The target is a plasmid stabilization protein from Bacteroidota, possibly just one domain of it. Its site was a mostly helical stretch with many charged side chains, and the binder was an antibody Fv.

Target sequence: MKIVWTDFAIENLKIIFDYYATKANRKVAHKIRKQILNSIKQLIKNPESGQLEFYLEQLALNHRYILTKNYKIIYRMIDNKIVISDIFDVRQNPIKMNNEDRNKL

Starting Fv: VH: QVQLQQSGDDLVKPGASVKLSCKASGYRFRYYLMDWIKQRPGQGLEWIGRIFPYNGETYYNEIFKGKATLTVDISSSTAYIQLSSLSSEDSAVYFCARDARDSQELAYWGQGTSVTVSS VL: DIQMTQSPASLSASVGETVTITCRTSGDIYDGLAWYQQKQGKSPQLLVYNAKNLVDGVPSRFSGSGSVTQYTLKISSLQPEDFGNYYCQHGDILPFTFGGGTKVEIK

Predicted structure:
Amino acid sequence: MKIVWTDFAIENLKIIFDYYATKANRKVAHKIRKQILNSIKQLIKNPESGQLEFYLEQLALNHRYILTKNYKIIYRMIDNKIVISDIFDVRQNPIKMNNEDRNKL
Amino acid sequence: QVQLQQSGDDLVKPGASVKLSCKASGYRFRYYLMDWIKQRPGQGLEWIGRIFPYNGETYYNEIFKGKATLTVDISSSTAYIQLSSLSSEDSAVYFCARDARDSQELAYWGQGTSVTVSS
Amino acid sequence: DIQMTQSPASLSASVGETVTITCRTSGDIYDGLAWYQQKQGKSPQLLVYNAKNLVDGVPSRFSGSGSVTQYTLKISSLQPEDFGNYYCQHGDILPFTFGGGTKVEIK
């Protein structure tokens, strides 16, 4: 099963990286990004291990999530692909998970 | 086709202020850092600071605090630098530059705006 | 703040020669080092990022190396279009700083 990233997910991972690179340093930013990427790789073995994401339930697209540190890794399973749809900071208001940019190319 | 189009060159008097623009296209402006760099004639590059359009946060090189103010307008995909209390040492080319997707190296540069402070 | 010492300040070389430019840092920057080329009257162009990675489209005669506090840009078989100014920049911790630059001139 392949891992595929949406542009939105890539950009949100970049926001996380840029936050730590700016507030701390490059080493910390790389460590956090590596932790997120490692958690995503573990989905290959157990793609259904994530919980259903209730805050996206109205989209009816079967979004799931796993947690790593302060981040929800939000994904869907489509055509034997694991599609990473968002990297969401859980310290935010959950309503922000319904971001209009999610579906923009 | 990431493009950064900077405003035209400016001739200003000492003590005045100037506001330079950098209009971005070809990418989702909100998600990428925008840095500003100064280059005086015949000299090297100085990092002024950056703005994160996502949340409007700014980070300045200490030597430019009080001199430079960075802002963005998300709706027009435009970054701005305002330079205040201009003196001859502010005569320079000012570049905007966008970071790379996976790191903070400056992958895309505007053409530069020359500011000349005349006596 | 991380201080950047770039050397040499200038060099003269013939087409076909190999030249090296060195950038030393005052502390470990964890390979967060970029190299830029700037031709007269133009904007800088990123050549190398993460110390060793060539930007797509940059000729393979350019290479970056080094780690921790010492980094090198090598230009093998110098071409006429390679003359200009070169700058290193660290991107580890704010504020970012550039090296003083190296002017590469034709002999």
């Amino acid at each position: 099963m392949k891992i595929v990233w949406t542009d939105f997910a890539i950009e949100n991972l970049k926001i996380i990286f840029d936050y730590y690179a700016t507030k701390a340093n490059r080493k910390v930013a790389h460590k956090i990004r590596k932790q997120i990427l490692n958690s995503i790789k573990q989905l290959i073995k157990n793609p259904e291990s994530g919980q259903l994401e209730f805050y996206l339930e109205q989209l009816a697209l079967n979004h799931r999530y796993i947690l790593t540190k302060n981040y929800k890794i939000i994904y869907r399973m489509i055509d034997n692909k694991i599609v990473i749809s968002d990297i969401f900071d859980v310290r935010q208001n959950p309503i922000k998970m319904n971001n209009e940019d999610r579906n923009k190319l | 086709q990431v493009q950064l189009q900077q405003s035209g060159d400016d001739l200003v008097k000492p003590g005045a202020s100037v506001k330079l623009s950098c209009k971005a296209s070809g990418y989702r402006f909100r998600y990428y850092l925008m840095d500003w760099i100064k280059q005086r004639p015949g000299q090297g590059l100085e990092w002024i600071g950056r703005i994160f359009p996502y949340n409007g946060e700014t980070y300045y090189n200490e030597i430019f605090k009080g001199k430079a103010t960075l802002t963005v307008d998300i709706s027009s995909s435009t970054a701005y630098i305002q330079l205040s209390s201009l003196s001859s040492e502010d005569s320079a080319v000012y570049f905007c530059a966008r970071d790379a997707r996976d790191s903070q190296e400056l992958a895309y540069w505007g053409q530069g705006t020359s500011v000349t402070v005349s006596s | 703040d991380i201080q950047m010492t770039q050397s040499p300040a200038s060099l003269s070389a013939s087409v076909g020669e190999t030249v090296t430019i060195t950038c030393r840092t005052s502390g470990d920057i964890y390979d967060g080092l970029a190299w830029y080329q700037q031709k007269q009257g133009k904007s800088p162009q990123l050549l190398v990022y993460n110390a060793k990675n060539l930007v797509d489209g940059v000729p393979s005669r350019f290479s970056g190396s080094g780690s921790v506090t010492q980094y090198t840009l090598k230009i093998s078989s110098l071409q006429p279009e390679d003359f200009g100014n070169y700058y290193c920049q660290h991107g580890d911790i704010l504020p970012f700083t550039f090296g003083g630059g190296t002017k590469v001139e034709i002999k």

Numbering runs sequentially along each chain. Initially, the heavy chain lay along target Glu11 to Thr22, while the light chain gathered around target Arg26. Every structure and outcome here was computed, and none was measured. Each mutant was compared with the template, meaning the best design up to that point.

## Mutant 1

Lysine in place of heavy-chain Tyr31 (CDR-H1), with alanine in place of heavy-chain Glu105 (CDR-H3), ranked worse. Lys31 still touched target Glu11 but traded Ile15 and Asp101 for Phe8 and Asn12. Ala105 could not maintain the salt bridge to target Arg26, a plausible cost, though neither edit was tested alone.

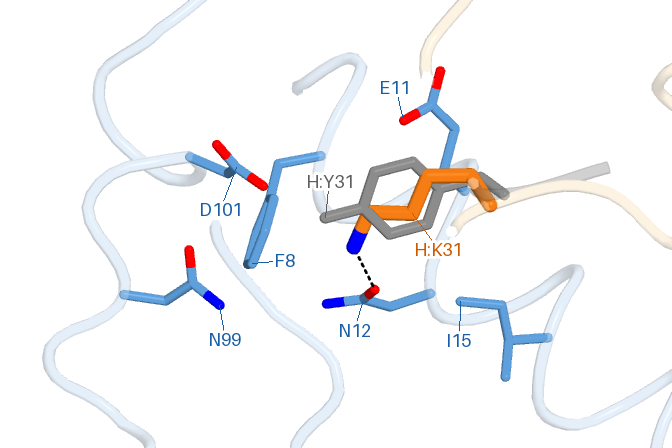
Lysine in place of heavy-chain Tyr31 near target Glu11 and Ile15, with the old side chain gray, the new one orange and target residues blue. These views use one predicted model apiece and draw its polar contacts as dashes; the discussion ignores those that don't recur across predictions.

## Mutant 2

Threonine in place of heavy-chain Tyr54, lysine in place of heavy-chain Tyr59 (both CDR-H2) and glutamate in place of light-chain Asp31 (CDR-L1) underperformed badly in silico. No reliable binding pose emerged. The tyrosines had rested on target Ile15 and Thr22, so removing both rings may have left too little packing surface.

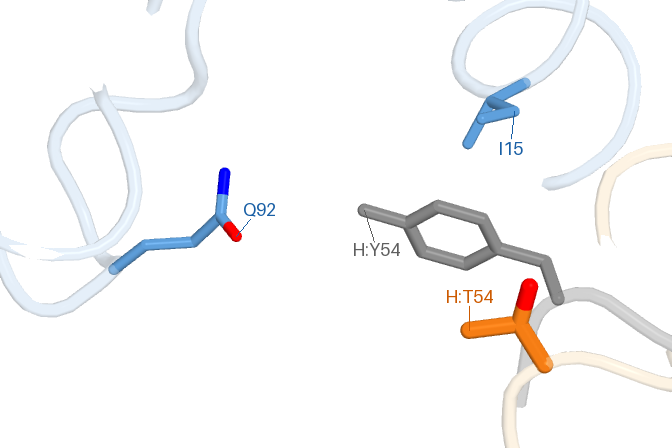
Threonine in place of heavy-chain Tyr54, overlaid on the template's pose beside target Ile15 and Gln92.

## Mutant 3

With lysine in place of heavy-chain Arg101 (CDR-H3), tryptophan in place of light-chain Ile29 and leucine in place of light-chain Gly32 (both CDR-L1), predicted affinity fell. Lys101 lost arginine's contact with target Ile10, and Trp29 found no stable partner. Leu32 leaned on target Arg26, but light-chain Asn50 stopped hydrogen bonding to that arginine, perhaps through crowding.

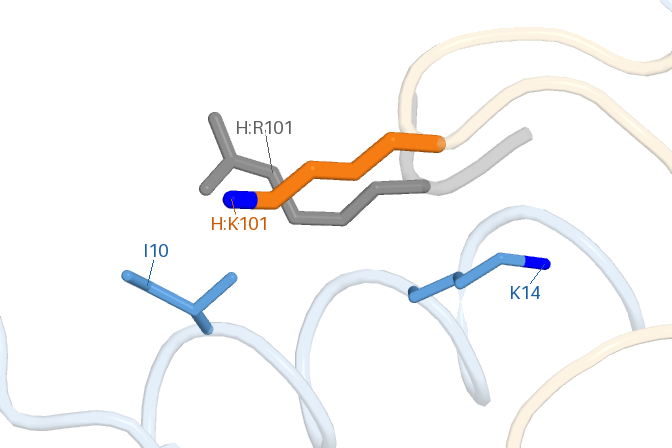
Lysine in place of heavy-chain Arg101, with target Ile10 and Lys14.

## Mutant 4

Tryptophan in place of heavy-chain Tyr54 and phenylalanine in place of light-chain Ile93 (CDR-L3) were together predicted to be neutral. The larger indole kept target Ile15 and reached Asp18, while Phe93 settled against target Asn25. Heavy-chain Phe52 shifted from target Ile15 to Thr22, and the rearrangement brought no clear benefit.

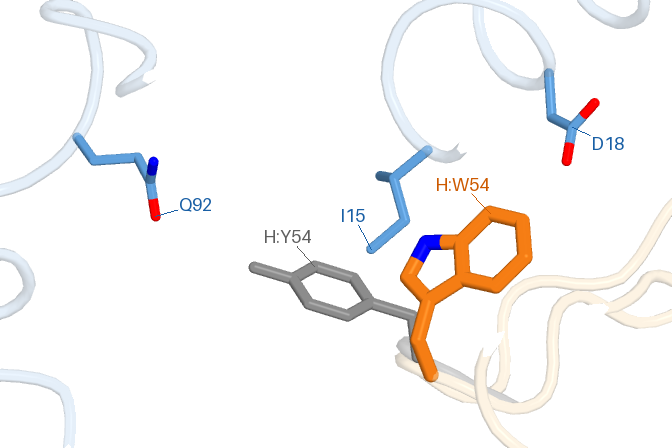
Tryptophan in place of heavy-chain Tyr54, with target Ile15, Asp18 and Gln92.

## Mutant 5

Arginine in place of heavy-chain Tyr31, plus glutamine in place of light-chain Tyr30 (CDR-L1), came out behind in the prediction. Arg31 formed salt bridges with target Glu11 and Asp101, and Gln30 preserved tyrosine's contacts with target Arg26 and Lys27. However, target Ile15 lost contact with heavy-chain positions 31 and 54. Exposed ion pairs compete with water and may not have repaid that lost packing.

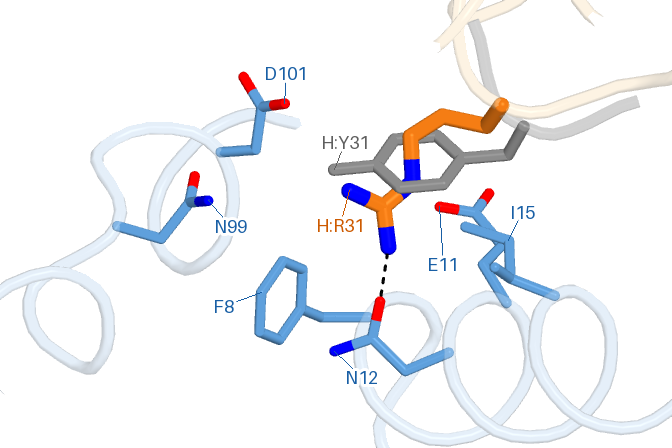
Arginine in place of heavy-chain Tyr31, with target Phe8, Glu11, Asn12, Ile15 and Asp101.

## Mutant 6

Lysine in place of heavy-chain Arg28 (CDR-H1), lysine in place of heavy-chain Tyr31 and tyrosine in place of light-chain Gly91 (CDR-L3) outperformed the template in silico. Lys28 paired with target Asp7 as well as Glu11, giving up a hydrogen bond to the target's Lys104 backbone. Lys31 retained only Glu11, and Tyr91, like the glycine, just grazed target Arg26. Elsewhere, heavy-chain Arg50 engaged target Thr22.

Two lysines suited this acidic patch, but Lys31 had also appeared in mutant 1, so it could not be credited alone. All three edits were carried forward as the new template.

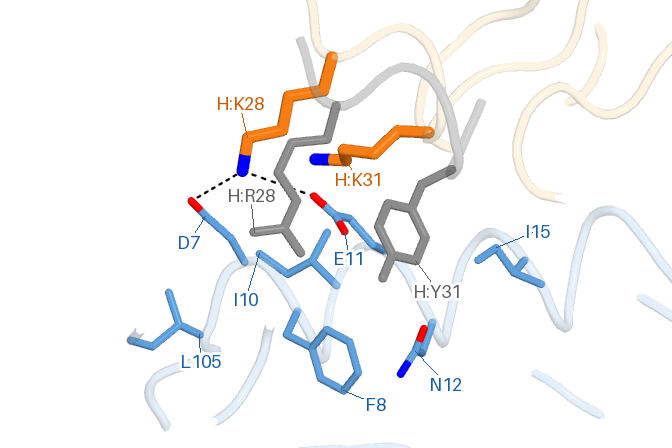
Lysines in place of heavy-chain Arg28 and Tyr31, with target residues including Asp7 and Glu11.

## Mutant 7

Asparagine in place of heavy-chain Tyr32 (CDR-H1) and histidine in place of light-chain Tyr91 ranked far worse. Tyr32 had lain against target Lys14, which the short asparagine hardly reached. His91 remained marginal at target Arg26, and heavy-chain Gln104 lost target Ala21 and Arg26. A ring can cover lysine's hydrocarbon stem, so its loss at position 32 probably contributed.

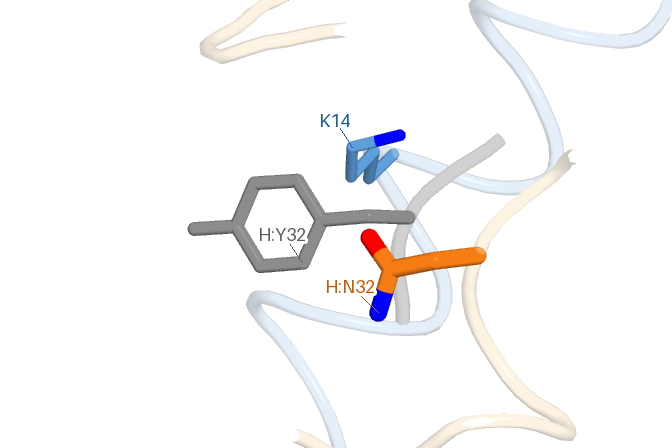
Asparagine in place of heavy-chain Tyr32, beside target Lys14.

## Mutant 8

The prediction hardly moved with asparagine in place of heavy-chain Ser103 (CDR-H3) and tyrosine in place of light-chain Asp92 (CDR-L3). Asn103 gained hydrogen bonds to target Arg26 and His30. Tyr92 added target Asn25 while keeping the backbone-to-backbone bond with Arg26. Heavy-chain Gln104 let go of target Phe17 and Arg26, possibly cancelling the gains.

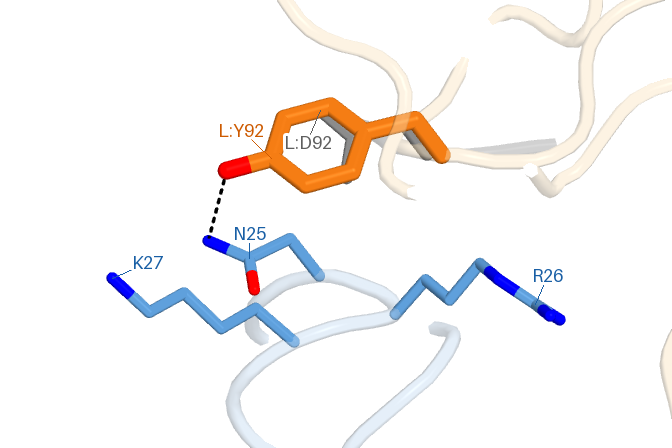
Tyrosine in place of light-chain Asp92, with target Asn25, Arg26 and Lys27.

## Mutant 9

Leucine in place of heavy-chain Asp102 (CDR-H3), again with tyrosine in place of light-chain Asp92, ranked level with the template. Position 102 bonded to target Arg33 through its backbone, which leucine did equally well, and Tyr92 behaved as before. Main-chain contacts at both positions likely explained why the acids were dispensable.

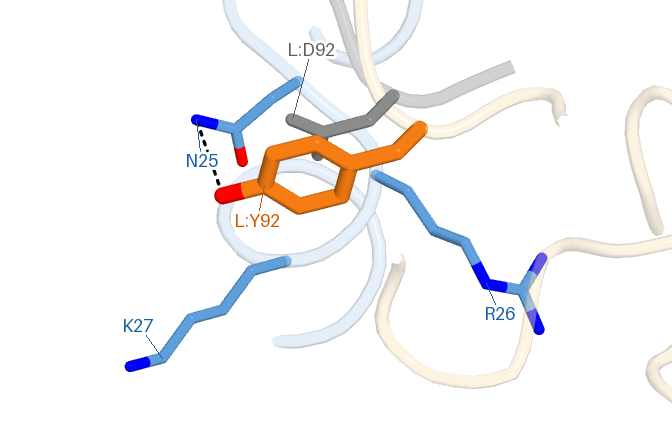
Tyrosine in place of light-chain Asp92, beside target Asn25 to Lys27.

## Mutant 10

Glutamate in place of heavy-chain Tyr32, tyrosine in place of light-chain Ile29 and tyrosine in place of light-chain Asp31 were predicted to be strongly deleterious. Glu32 touched target Lys14 and added a salt bridge, yet that did not rescue the combination. Neither new tyrosine gained a firm contact, and target Arg26 lost a hydrogen bond from heavy-chain Gln104 and packing from light-chain Asp92. Complementary charge seemed a poor substitute for the ring, though the light-chain edits may have shared the blame.

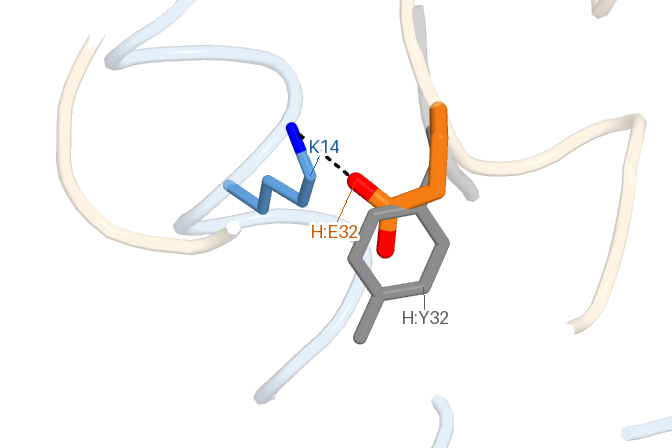
Glutamate in place of heavy-chain Tyr32, beside target Lys14.

## Mutant 11

Threonine in place of light-chain Tyr30 and glutamine in place of light-chain Tyr91 underperformed in silico. Tyr30 had provided a backbone hydrogen bond to target Arg26 and packing against Lys27, whereas the shorter threonine only brushed them. Gln91 stayed peripheral. That looser fit may have outweighed a new salt bridge from light-chain Asp31 to target Arg26.

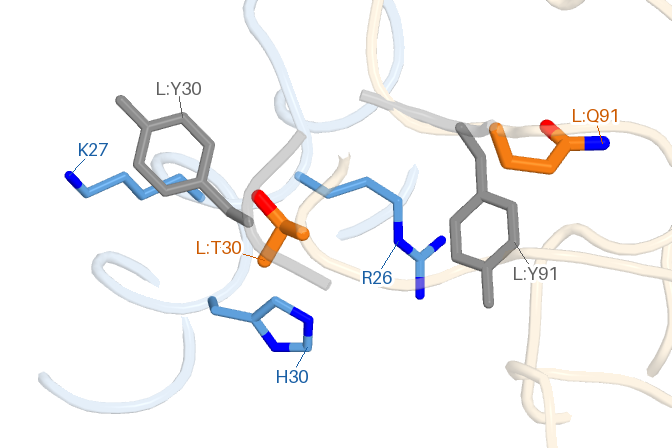
Threonine in place of light-chain Tyr30 and glutamine in place of light-chain Tyr91, with target Arg26, Lys27 and His30.

## Mutant 12

Phenylalanine in place of heavy-chain Tyr54, asparagine in place of heavy-chain Tyr59 and tyrosine in place of light-chain Gly32 came out far behind. The complex could not be modelled with confidence. Phenylalanine was a conservative change, so the likelier causes were removing the ring that covered target Thr22 and Lys23, or adding bulk beside target Arg26.

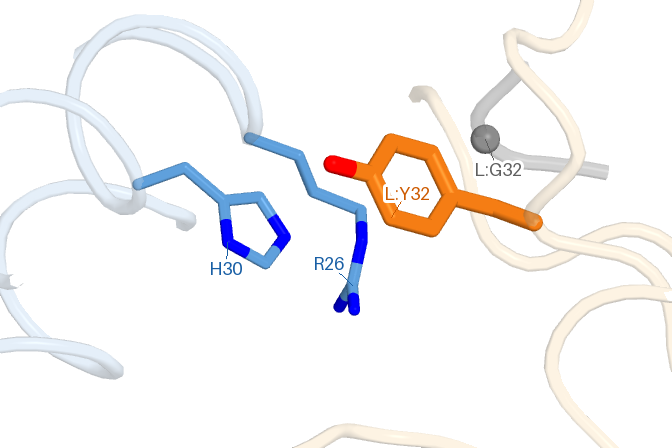
Tyrosine in place of light-chain Gly32, with target Arg26 and His30.

## Mutant 13

Predicted affinity fell sharply with lysine in place of heavy-chain Tyr32 and methionine in place of heavy-chain Leu33 (CDR-H1). The original residues had sat against target Lys14 and Asp18, respectively. Lys32 would have exchanged a ring for a like charge next to Lys14, but without a dependable pose that explanation remained a guess.

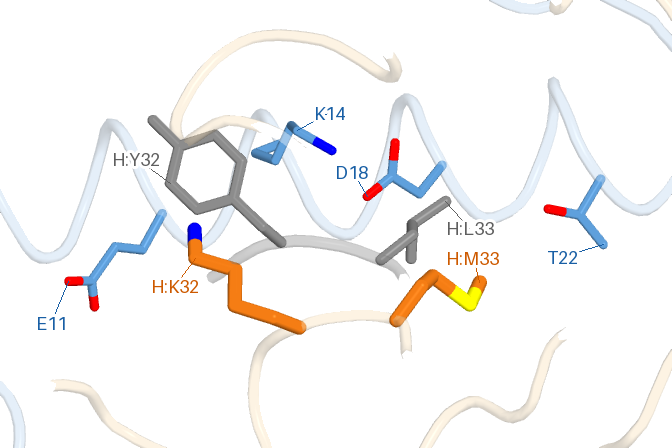
Lysine in place of heavy-chain Tyr32 and methionine in place of heavy-chain Leu33, with target Glu11, Lys14, Asp18 and Thr22.

## Mutant 14

Tryptophan in place of heavy-chain Tyr32 and tryptophan in place of heavy-chain Tyr54 came out ahead in the prediction. Trp32 kept the packing on target Lys14, Trp54 extended from target Ile15 to Asp18, and heavy-chain Lys28 packed against target Glu11. Broader rings plausibly covered more of the helix. Trp54 had been part of a neutral pair in mutant 4, which hinted at a role for Trp32, but the backgrounds differed. Both tryptophans joined the template.

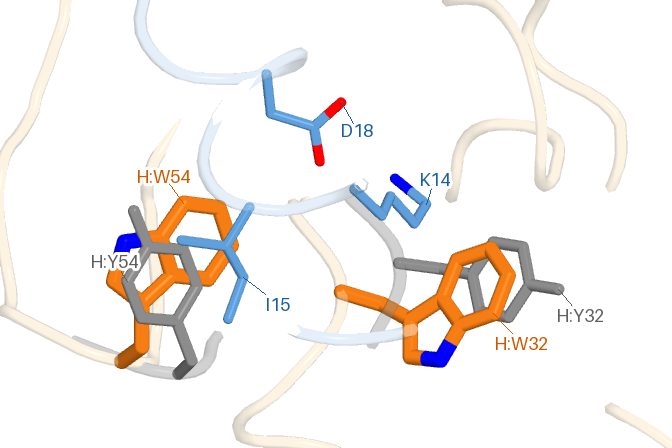
Tryptophans in place of heavy-chain Tyr32 and Tyr54, with target Lys14, Ile15 and Asp18.

## Mutant 15

Phenylalanine in place of heavy-chain Arg101, asparagine in place of heavy-chain Ser103 and tyrosine in place of light-chain Asp92 left predicted affinity about unchanged. Phe101 reached target Ile10 and Asn103 hydrogen bonded to target Arg26, where their predecessors had made only glancing contacts. Tyr92 traded packing on target Arg26 for Asn25 and kept its backbone bond. These positions appeared tolerant, with little to gain.

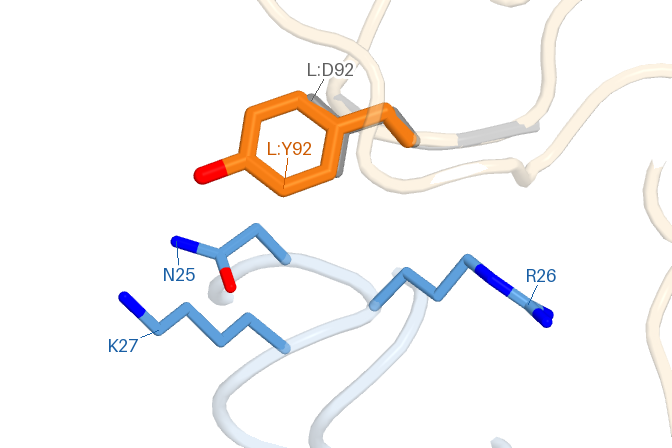
Tyrosine in place of light-chain Asp92, near target Asn25, Arg26 and Lys27.

## Mutant 16

Proline in place of heavy-chain Arg50 (CDR-H2), with valine in place of light-chain Gly32, ranked much worse. No convincing pose was found. Proline could not reproduce arginine's hydrogen bond to target Thr22 and may have distorted the backbone. Valine again put bulk where glycine had left room near target Arg26, so either edit could have been responsible.

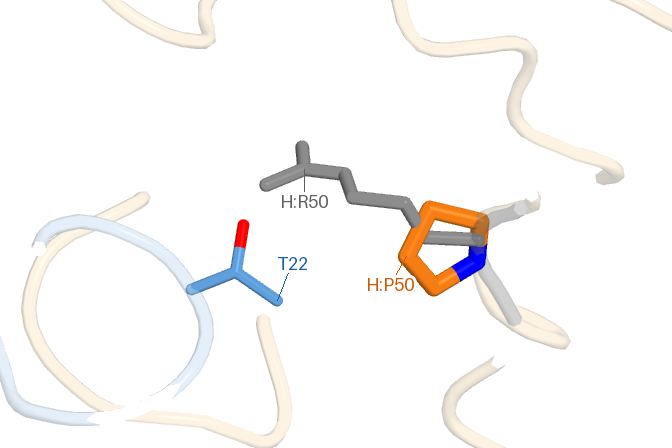
Proline in place of heavy-chain Arg50, overlaid on the template's pose beside target Thr22.

## Mutant 17

Arginine in place of heavy-chain Tyr59, glutamine in place of heavy-chain Asp99 (CDR-H3) and isoleucine in place of light-chain Leu94 (CDR-L3) were predicted to be deleterious. Arg59 kept contact with target Thr22 and Lys23 but brought positive charge close to that lysine. Gln99 relieved a like-charge pairing with target Asp18 and hydrogen bonded to it, yet reduced the Lys14 salt bridge to a hydrogen bond. Ile94 largely withdrew from target Thr22. Each edit thus had a plausible cost.

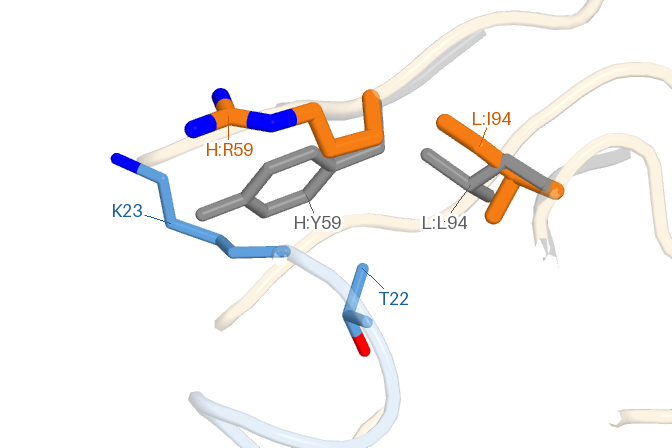
Arginine in place of heavy-chain Tyr59 and isoleucine in place of light-chain Leu94, with target Thr22 and Lys23.

## Mutant 18

With tryptophan in place of heavy-chain Asp99 and tyrosine in place of light-chain Ile93, the design underperformed by a wide margin in silico. Trp99 lay against target Asp18 and Ala21 but gave up the salt bridge to Lys14, and heavy-chain Asp102 lost its bond to target Arg33. Tyr93 touched target Asn25 as isoleucine had. Together with mutant 17, this suggested that the charge at position 99 mattered.

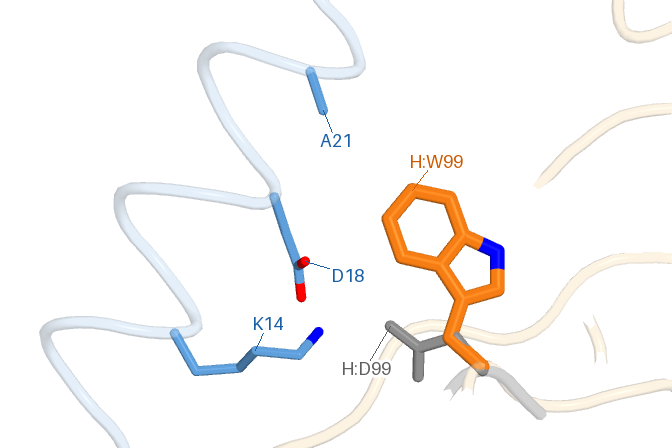
Tryptophan in place of heavy-chain Asp99, with target Lys14, Asp18 and Ala21.

## What the predictions favored

Mutant 14 was the best design overall, ranking far better than the start, with a confidently modelled interface. It carried heavy-chain Lys28, Lys31, Trp32 and Trp54, plus light-chain Tyr91.

Final Fv: VH: QVQLQQSGDDLVKPGASVKLSCKASGYKFRKWLMDWIKQRPGQGLEWIGRIFPWNGETYYNEIFKGKATLTVDISSSTAYIQLSSLSSEDSAVYFCARDARDSQELAYWGQGTSVTVSS VL: DIQMTQSPASLSASVGETVTITCRTSGDIYDGLAWYQQKQGKSPQLLVYNAKNLVDGVPSRFSGSGSVTQYTLKISSLQPEDFGNYYCQHYDILPFTFGGGTKVEIK

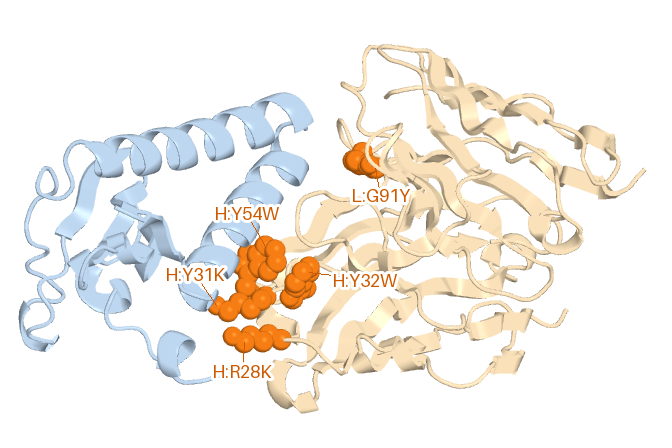
The final complex, with the target pale blue, the binder pale orange and side chains that differ from the start as orange spheres.

On the heavy chain, the predictions favored lysines at 28 and 31 facing target Glu11, a large aromatic at 32 over target Lys14, and Asp99 pairing with that same lysine. Further along the helix, they favored Leu33, Phe52 and Trp54 covering the target surface from Ile15 to Tyr19, with Arg50 and Tyr59 at target Thr22.

On the light chain, Tyr30 and position 92 held target Arg26 through backbone hydrogen bonds, and Leu94 packed on target Thr22. Tyrosine was preferred at 91, although its slight contact did not explain why. Light-chain 92 and heavy-chain 102 and 103 tolerated the replacements tried.

Because every mutant combined edits, the warnings are inferences. The predictions argued against polar or charged replacements for heavy-chain Tyr32 and Tyr59, against removing heavy-chain Asp99, and against enlarging light-chain Ile29 or Gly32. Despite its many charges, this site appeared to favor broad aromatic packing with a few well-placed salt bridges.